Student: How does a binder grip a patch of oily and aromatic side chains that is bordered by arginines? That is the problem at this site on the bacterial GlcG protein.

The target sequence is: MPEVTLKQSEIIIDAILARGRELDCRPLSVAVTDPGARVKAFKKDDGSAMMRFEMAMGKAHAALALGRSSSLVRERTEARPLFMNYLIDASGGRIFPEGGGRLIRDERGEVIGAVGVTGDTEARDEELAAHGIRAAGLKTDEDCAALGKHVRLKN

The starting 84-residue minibinder is: SRELREEVRRRLAELKREFKAAGGDRERVRAVLREMVKVVLRLLLSMSDVDLDDEEEVARKMAAIFRENGLDITVEDLRALFEQ

Predicted structure:
């Protein structure tokens, strides 16, 4: 089964942290997981708040659990709060429905892991996640959709 | 996994006893029901063949699991729960 490698995970994380510094973002924390949402690599920049590992992992897990970016999971949660609250609770709080979590896909469109970014605004975290995935030569949902692959781009 | 399915079975058996013990205590009954839903949803969350966007399918699969475990919680009960 293909999964994101440690080397690719390090490239993703380092590219995100470097871009965050270029953009003068608040301190970032970045996790990369395998397709089962188990941590592959994690970095927490200096000055990050205490819960950033759990938040980054929760964004990545949210994307894997519902098959789309965690910003779309947030939109689903806003649309169906009672159902999603049961689901979030059932996950043990491991579904963090806030932008910054993205699926990592290979060139065939297969999910090989997920990234979770936390520390700045949701829009910035989401953009940074995409930047890191692309820096490793891998694909986002949008990249795969542009190649004609069937992926989920709405809640 | 098989381990998770066995855990769910054991937990539902415990919750079934708690449900009976709650009698007419509405708050206690609701707390037990919430736990039952949580336990079954955890199982569905682990399955790759469940479309979590199809709430009717989720309700049907949950009701089947409850029935297999001797709990009469129907699709209609679950649908009502998710619509509040």
């Amino acid at each position: 089964m293909p999964e994101v490698t440690l080397k690719q995970s390090e490239i993703i994380i380092d590219a995100i942290l470097a871009r965050g510094r270029e953009l003068d973002c608040r301190p970032l924390s970045v996790a990369v997981t395998d397709p089962g949402a188990r941590v592959k690599a994690f970095k927490k920049d200096d000055g990050s708040a205490m819960m950033r590992f759990e938040m980054a992992m929760g964004k990545a897990h949210a994307a894997l659990a519902l098959g789309r970016s965690s910003s779309l999971v947030r939109e689903r949660t806003e649309a169906r709060p009672l159902f999603m609250n049961y689901l979030i609770d059932a996950s043990g709080g491991r579904i963090f429905p806030e932008g910054g979590g993205r699926l990592i896909r290979d060139e065939r469109g297969e999910v090989i892991g997920a990234v979770g970014v936390t520390g700045d605004t949701e829009a910035r975290d989401e953009e940074l996640a995409a930047h890191g995935i692309r820096a490793a030569g891998l694909k986002t949902d949008e990249d795969c959709a542009a190649l004609g692959k069937h992926v989920r781009l709405k809640n | 996994s098989r381990e998770l399915r066995e855990e769910v079975r054991r937990r539902l058996a415990e919750l079934k006893r708690e449900f009976k013990a709650a009698g007419g205590d509405r708050e206690r009954v609701r707390a037990v029901l919430r736990e039952m839903v949580k336990v079954v949803l955890r199982l569905l969350l682990s399955m790759s063949d469940v479309d979590l966007d199809d709430e009717e399918e989720v309700a049907r699969k949950m009701a089947a699991i409850f029935r297999e475990n001797g709990l009469d919680i129907t699709v209609e009960d679950l649908r009502a729960l998710f619509e509040q």

Tutor: It has to cover nonpolar surface while accommodating charge. Every structure and binding outcome here is computed, and none is measured. At the start, binder Val37, Leu41, Leu45, Val58, Leu81 and Phe82 cover target Phe83, Tyr86 and Leu87. Binder Asp53, Glu55 and Glu83 pair with the arginines. We'll call the best design so far the parent sequence.

Student: Is the p.Lys20Glu, p.Gln84Asp variant predicted to be a stronger binder than the parent sequence?

Tutor: No, about equivalent, so the parent stays. Binder position 20 has no lasting target contact either way. Terminal Gln84 grazes target Leu82, whereas aspartate rests on target Pro81, and binder Leu81 loses contact with target Tyr86.

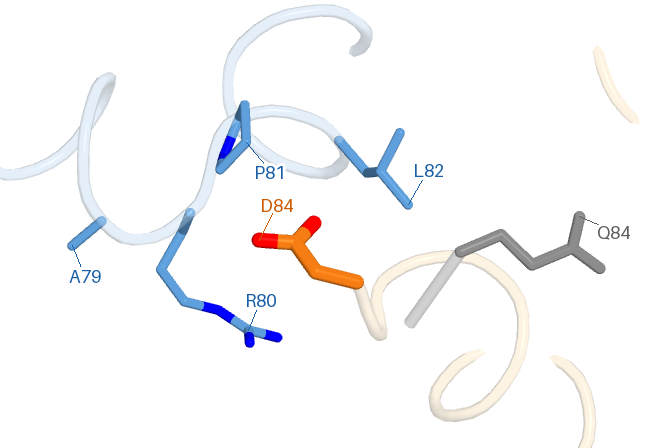
The p.Gln84Asp site, with the old side chain gray, the new one orange, and target residues including Pro81 and Leu82 blue. The close-ups each come from a single predicted structure, whose polar contacts are dashed; the text follows the consensus of the predictions, so the two can differ.

Student: Is the variant with p.Arg30Asp, p.Val37Arg, p.Leu41Lys and p.Val58Leu a stronger binder?

Tutor: No, it's predicted to be weaker, and is dropped. Binder Val37 and Leu41 normally lie against target Tyr86, and Val58 against target Phe83. Putting charges on that nonpolar face is plausibly costly, but the variant has no reliable placement to confirm it.

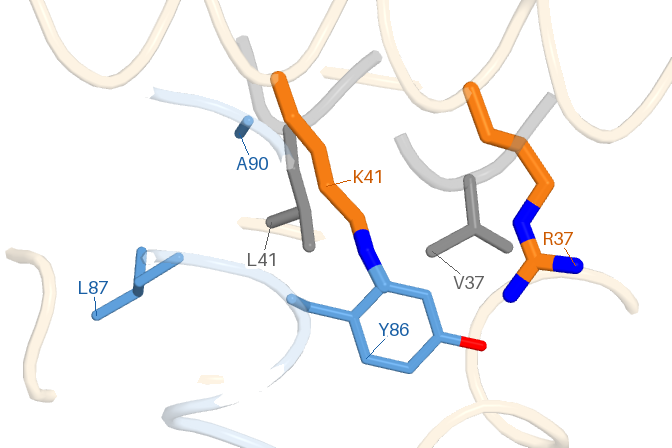
Mutations p.Leu41Lys and p.Val37Arg with target Tyr86, Leu87 and Ala90.

Student: True or false: p.Arg42Lys, p.Asp53Glu, p.Leu81Ile and p.Phe82Met together would cost some binding.

Tutor: True, predicted binding falls, and the parent stands. Its Asp53 pairs with target Arg68, Arg76 and Arg152, while its Leu81 and Phe82 meet target Tyr86. Even conservative swaps alter reach and shape, though the uncertain pose singles out no culprit.

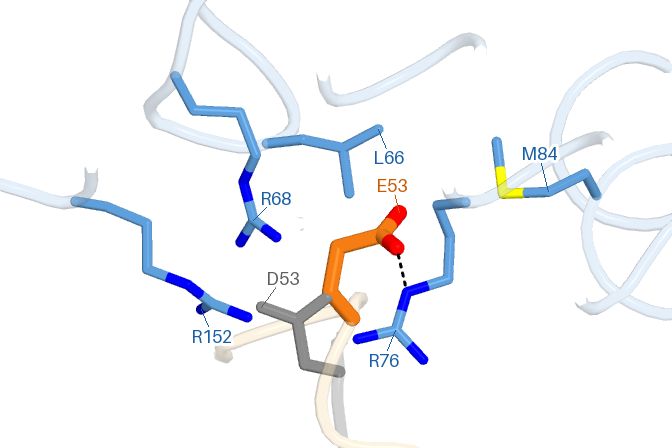
Mutation p.Asp53Glu with target Arg68, Arg76 and Arg152.

Student: Is binding preserved with p.Arg42Met, p.Leu52Ala, p.Phe82Asn and p.Glu83Asp?

Tutor: No, it's predicted to be reduced, so none is kept. In the parent, Leu52 touches target Leu66, Phe82 meets the target's aromatic rings, and Glu83 pairs with target Arg80. The new contacts are uncertain, but shrinking all three probably sacrifices packing and reach.

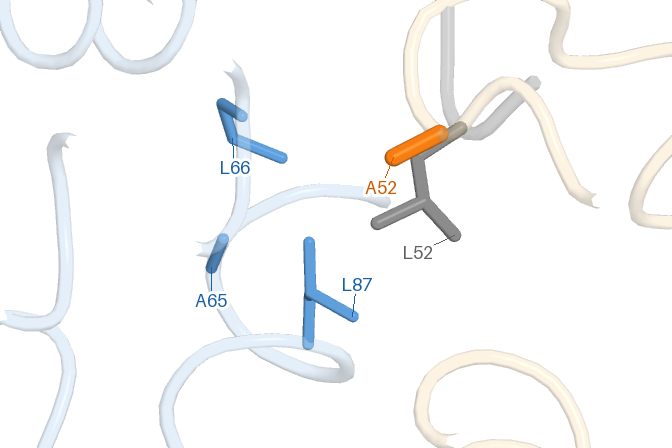
Mutation p.Leu52Ala, laid onto the parent's pose, with target Ala65, Leu66 and Leu87.

Student: Does p.Leu41Trp alone leave binding intact?

Tutor: No, it impairs modelled binding, so leucine stays. That leucine, on the binder's second helix, sits against target Tyr86. Tryptophan gives no dependable pose, and I infer that its bulk suits this spot poorly.

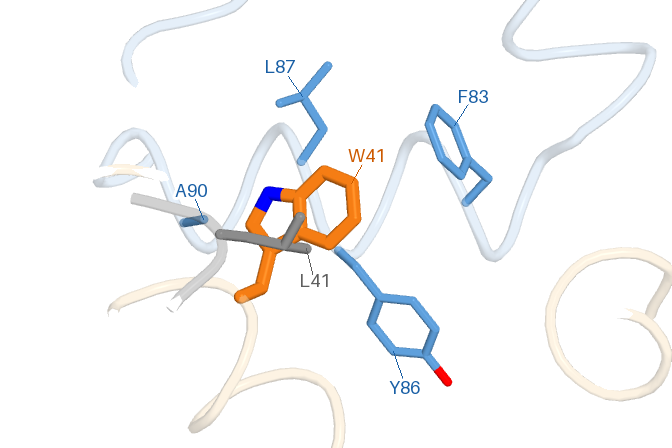
Mutation p.Leu41Trp with target Phe83, Tyr86, Leu87 and Ala90.

Student: Does the p.Arg42Leu, p.Phe82Trp variant bind more tightly than the parent sequence?

Tutor: No, predicted binding is essentially unchanged, and the parent remains. Binder Leu42 settles on target Ala90, which arginine only brushes. Binder Trp82 keeps the contact with target Phe83 but trades target Tyr86 for Leu82.

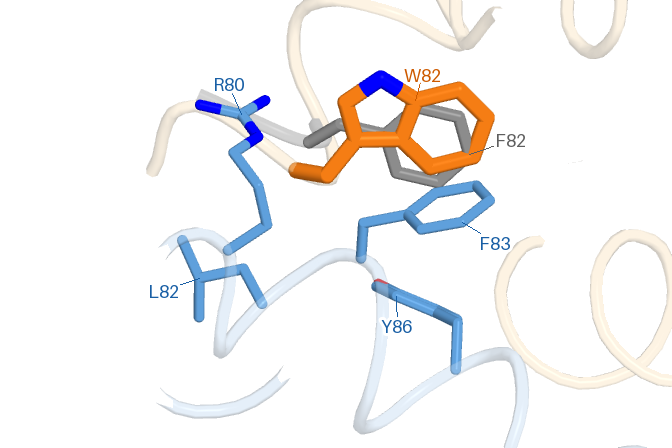
Mutation p.Phe82Trp with target Leu82, Phe83 and Tyr86.

Student: Is the p.Arg42Gln, p.Glu55Arg variant stronger than the parent sequence?

Tutor: No, weaker by prediction, and it is set aside. Glu55, on the binder's third helix, forms salt bridges with target Arg76 and Arg80. Reversing its charge likely turns attraction into repulsion, although the variant's position is unresolved and two residues change.

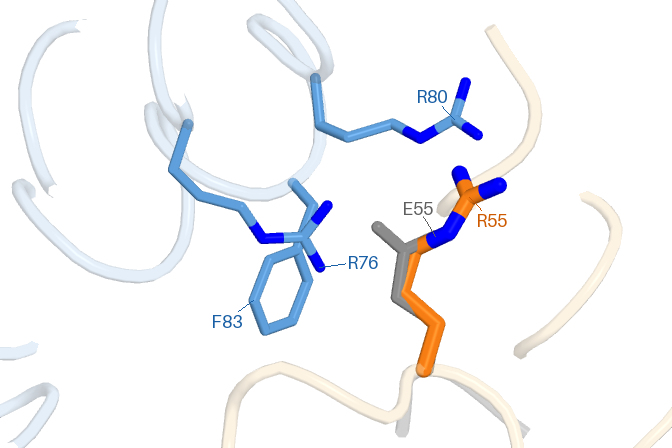
Mutation p.Glu55Arg with target Arg76, Arg80 and Phe83.

Student: Do p.Arg9Met, p.Val37Gly, p.Leu45Ala and p.Leu52Trp make a stronger binder?

Tutor: No, it's expected to be weaker, so we keep the parent. Binder Val37, Leu45 and Leu52 touch target Tyr86, Leu87 and Leu66, respectively. Trimming the first two may leave gaps, and glycine can loosen a helix, but no trustworthy arrangement emerges.

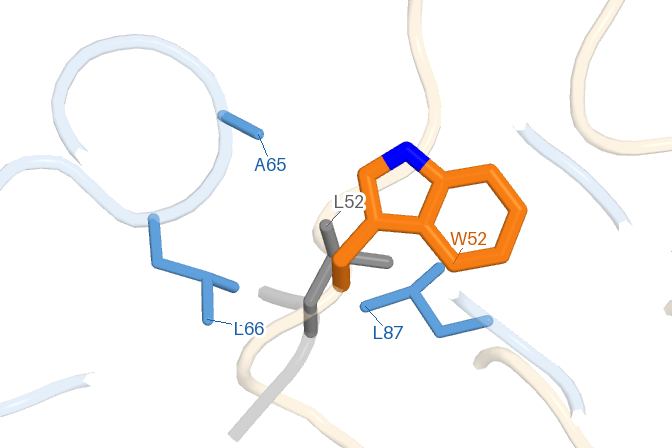
Mutation p.Leu52Trp with target Ala65, Leu66 and Leu87.

Student: True or false: p.Phe82Trp by itself would cost some binding.

Tutor: False; it gains predicted binding and becomes the parent sequence. From the binder's fourth helix, either ring contacts target Phe83 and Tyr86, so the broader indole presumably covers them better. Its earlier companion, p.Arg42Leu, may mask that benefit.

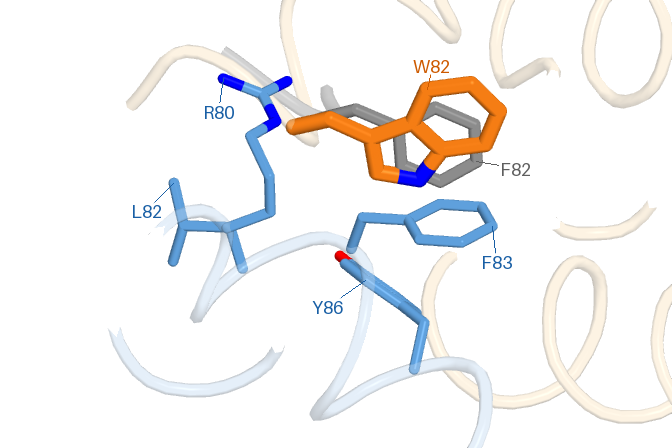
Mutation p.Phe82Trp with target Arg80, Leu82, Phe83 and Tyr86.

Student: Is binding preserved in the p.Val40Ala, p.Trp82Phe variant?

Tutor: No, computed binding is reduced, and Trp82 stays. Binder position 40 makes no stable target contact in either form, and phenylalanine retains target Phe83 and Tyr86. The result fits a preference for the larger ring, though alanine could contribute.

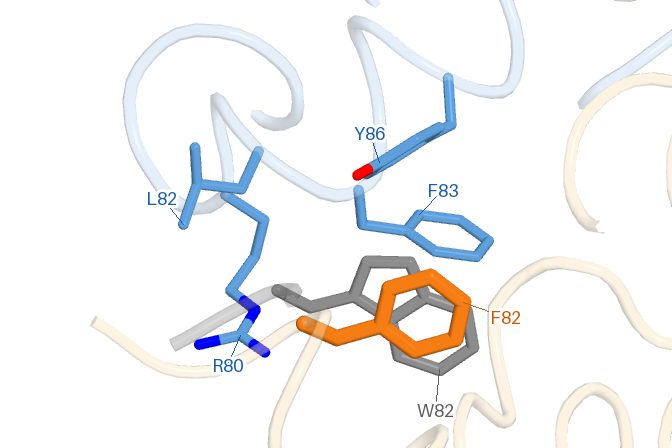
Mutation p.Trp82Phe with target Phe83 and Tyr86.

Student: Do p.Leu45Pro and p.Asp53Leu leave binding intact?

Tutor: No, they severely impair predicted binding and are discarded. Binder Leu45 normally lies along target Leu87, Ala90 and Ser91, while Asp53 engages the target arginines. Without a credible pose, I can only suggest that proline disrupts the second helix while leucine forfeits the salt bridges.

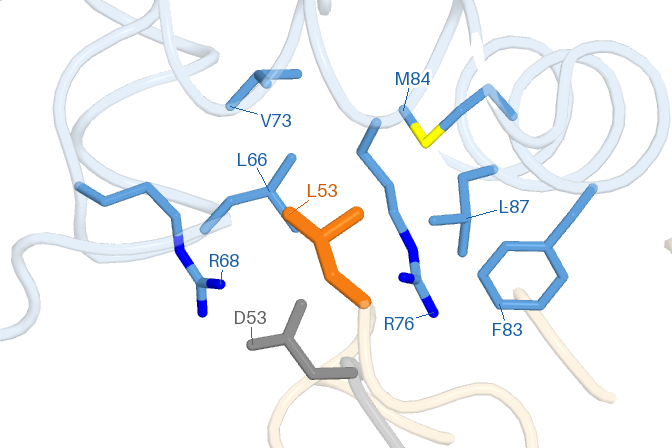
Mutation p.Asp53Leu with target Leu66, Arg68 and Arg76.

Student: Does the p.Val37Phe variant bind more tightly than the parent sequence?

Tutor: No; modelled binding is far weaker, so valine stays. Binder Val37 nestles against target Tyr86, whereas the variant cannot be placed with confidence. A phenyl ring probably needs more room than this position offers.

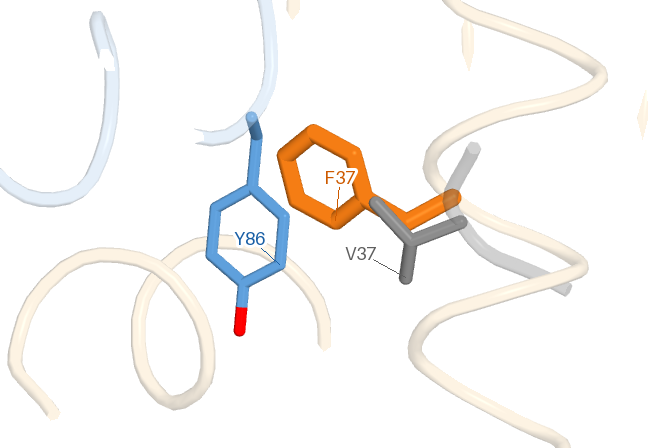
Mutation p.Val37Phe with target Tyr86.

Student: Is the p.Lys38Ile, p.Asp53Ala variant stronger than the parent sequence?

Tutor: Yes, it's predicted to be stronger, and becomes the parent. Binder Ile38 still touches target Asp89 and Ala90, without lysine's salt bridge. Binder Ala53 gives up the arginine pairings but keeps a backbone hydrogen bond to target Arg76.

Other binder residues appear to compensate: Arg34 now engages target Asn85 and Asp89, and Asp51 pairs with target Arg68. Neither mutation can be credited alone.

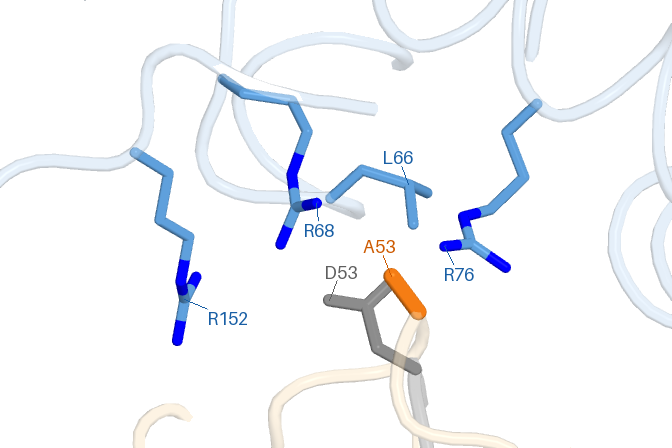
Mutation p.Asp53Ala with target Arg68, Arg76 and Arg152.

Student: Is the p.Arg26Pro, p.Ala53Asp variant a stronger binder?

Tutor: No, it's computed to be weaker and isn't adopted. Binder Asp53 regains the target arginines, while binder Asp51 loses its bridge to target Arg68. Binder position 26 has no persistent target contact, but proline there may destabilize the second helix.

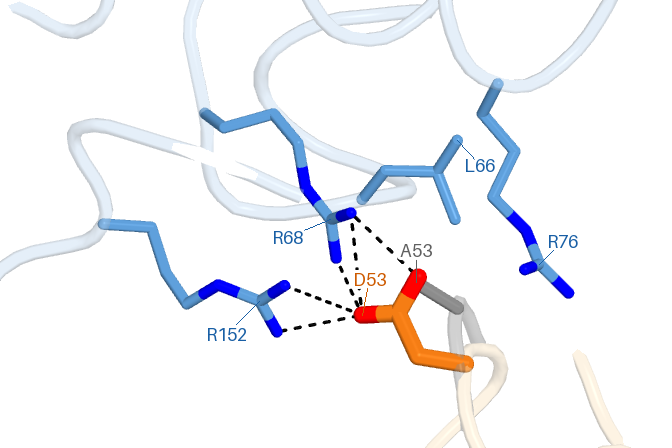
Mutation p.Ala53Asp with target Arg68, Arg76 and Arg152.

Student: True or false: p.Ser48Gly, p.Ala53Asp, p.Asp72Asn and p.Gln84Ile would cost some binding.

Tutor: False; predicted binding improves, and all four enter the parent sequence. Binder Asp53 again pairs with the arginines as Asp51 lets go. Binder Ile38, Leu41 and Leu52 gain contacts with target Tyr86, Ala90 and Leu66, respectively.

Binder loop positions 48 and 72 have no regular target partner, and Ile84 only skims target Arg80. Since restoring aspartate accompanies both a loss and a gain, the contacts don't settle which mutation helps.

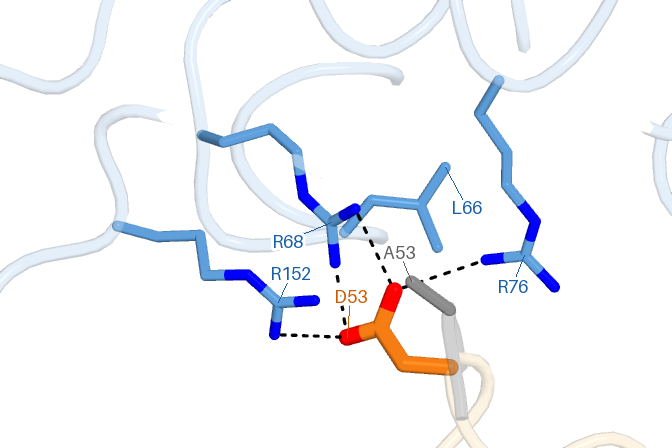
Mutation p.Ala53Asp with target Leu66, Arg68, Arg76 and Arg152.

Student: Is binding preserved with p.Leu41Trp and p.Trp82Leu?

Tutor: No, it's greatly reduced in the prediction, so the parent holds. Binder Trp41 adds contacts with target Phe83 and Leu87, but touching more residues needn't mean fitting better. Leucine at binder position 82 still meets the aromatic pair and gains a backbone hydrogen bond with target Phe83, yet loses the one to target Arg80 and the packing on target Leu82. Earlier single mutations make both changes suspect.

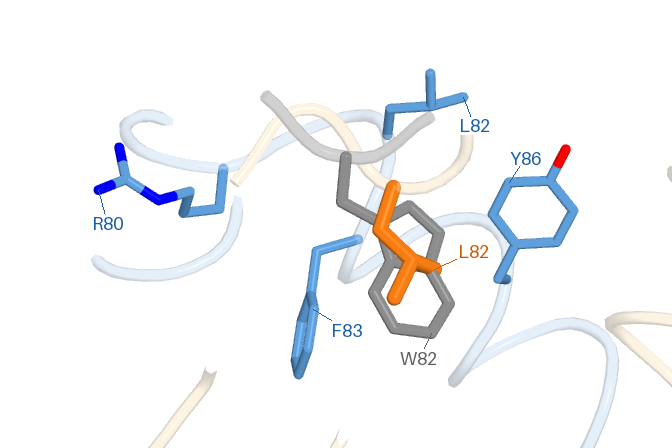
Mutation p.Trp82Leu with target Arg80, Leu82, Phe83 and Tyr86.

Student: Do p.Ile38Met and p.Leu52Tyr leave binding intact?

Tutor: No, expected binding drops sharply, and neither is retained. Methionine keeps isoleucine's partners. Binder Tyr52 keeps target Leu87 and Arg76 but loses target Leu66, and binder Trp82 loses its hydrogen bond to target Arg80. Tyrosine may fit poorly, though these modest shifts hardly explain so large a drop.

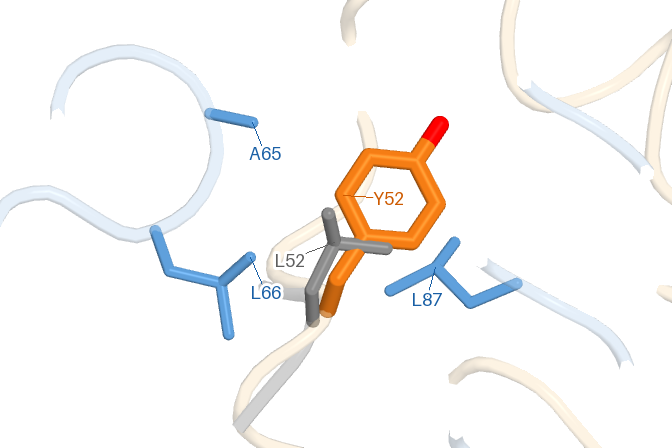
Mutation p.Leu52Tyr with target Ala65, Leu66 and Leu87.

Student: Does the p.Ile38Arg, p.Leu81Ala variant bind more tightly than the parent sequence?

Tutor: No; predicted binding is much weaker, leaving the parent in place. Both original side chains press against target Tyr86, which Arg38 no longer contacts and Ala81 scarcely reaches. Binder Arg34 also loses its salt bridge to target Asp89. Uncovering the tyrosine is a plausible cause.

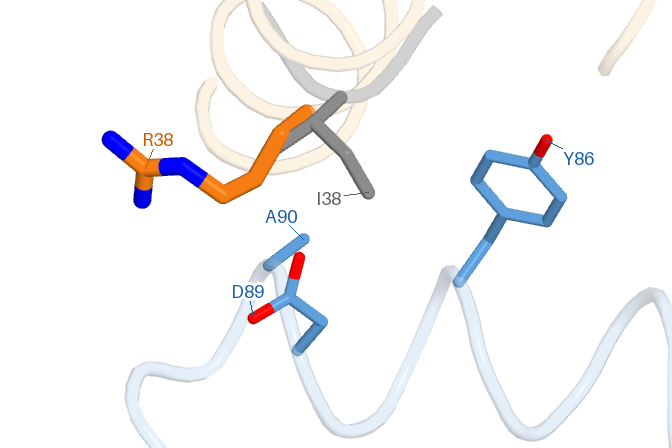
Mutation p.Ile38Arg with target Tyr86, Asp89 and Ala90.

Student: Which design comes out best overall?

Tutor: The one carrying p.Lys38Ile, p.Ser48Gly, p.Asp72Asn, p.Phe82Trp and p.Gln84Ile. It is predicted to bind far better than the start, with a confidently modelled interface.

Its sequence is: SRELREEVRRRLAELKREFKAAGGDRERVRAVLREMVIVVLRLLLSMGDVDLDDEEEVARKMAAIFRENGLNITVEDLRALWEI

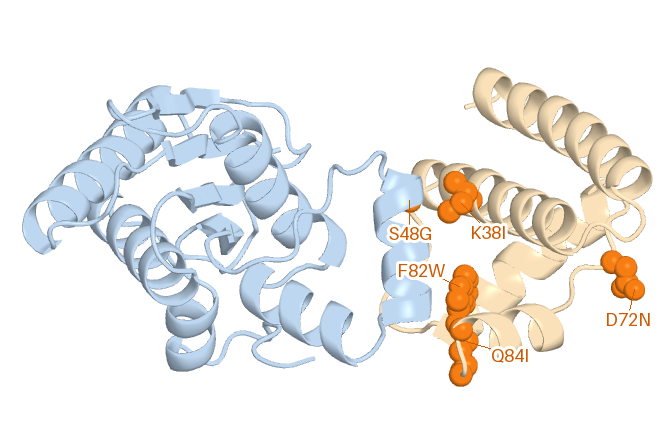
The whole final complex, with the target pale blue, the binder pale orange, and side chains that differ from the start as orange spheres.

Student: So what does this target want from a binder?

Tutor: The predictions favor a closely fitted nonpolar surface around target Phe83, Tyr86, Leu87 and Ala90. The binder supplies it with aliphatic Val37, Ile38, Leu41, Leu45, Val58 and Leu81, while its Leu52 reaches target Leu66. Size matters by position: tryptophan is favored at binder position 82, the only gain traced to a single mutation, but phenylalanine at 37 and tryptophan at 41 are each disfavored.

At the edges, the favored design has complementary charges. Binder Glu55 faces target Arg76 and Arg80, and binder Arg34 faces target Asp89. Binder Asp53 pairs with target Arg68, Arg76 and Arg152, although alanine is tolerated there in a variant where binder Asp51 takes over Arg68.

More tentatively, since these mutations come in groups, the predictions favor avoiding proline or glycine in the binder's second helix, positive charge at its positions 37, 41 and 55, and smaller side chains at its nonpolar contacts.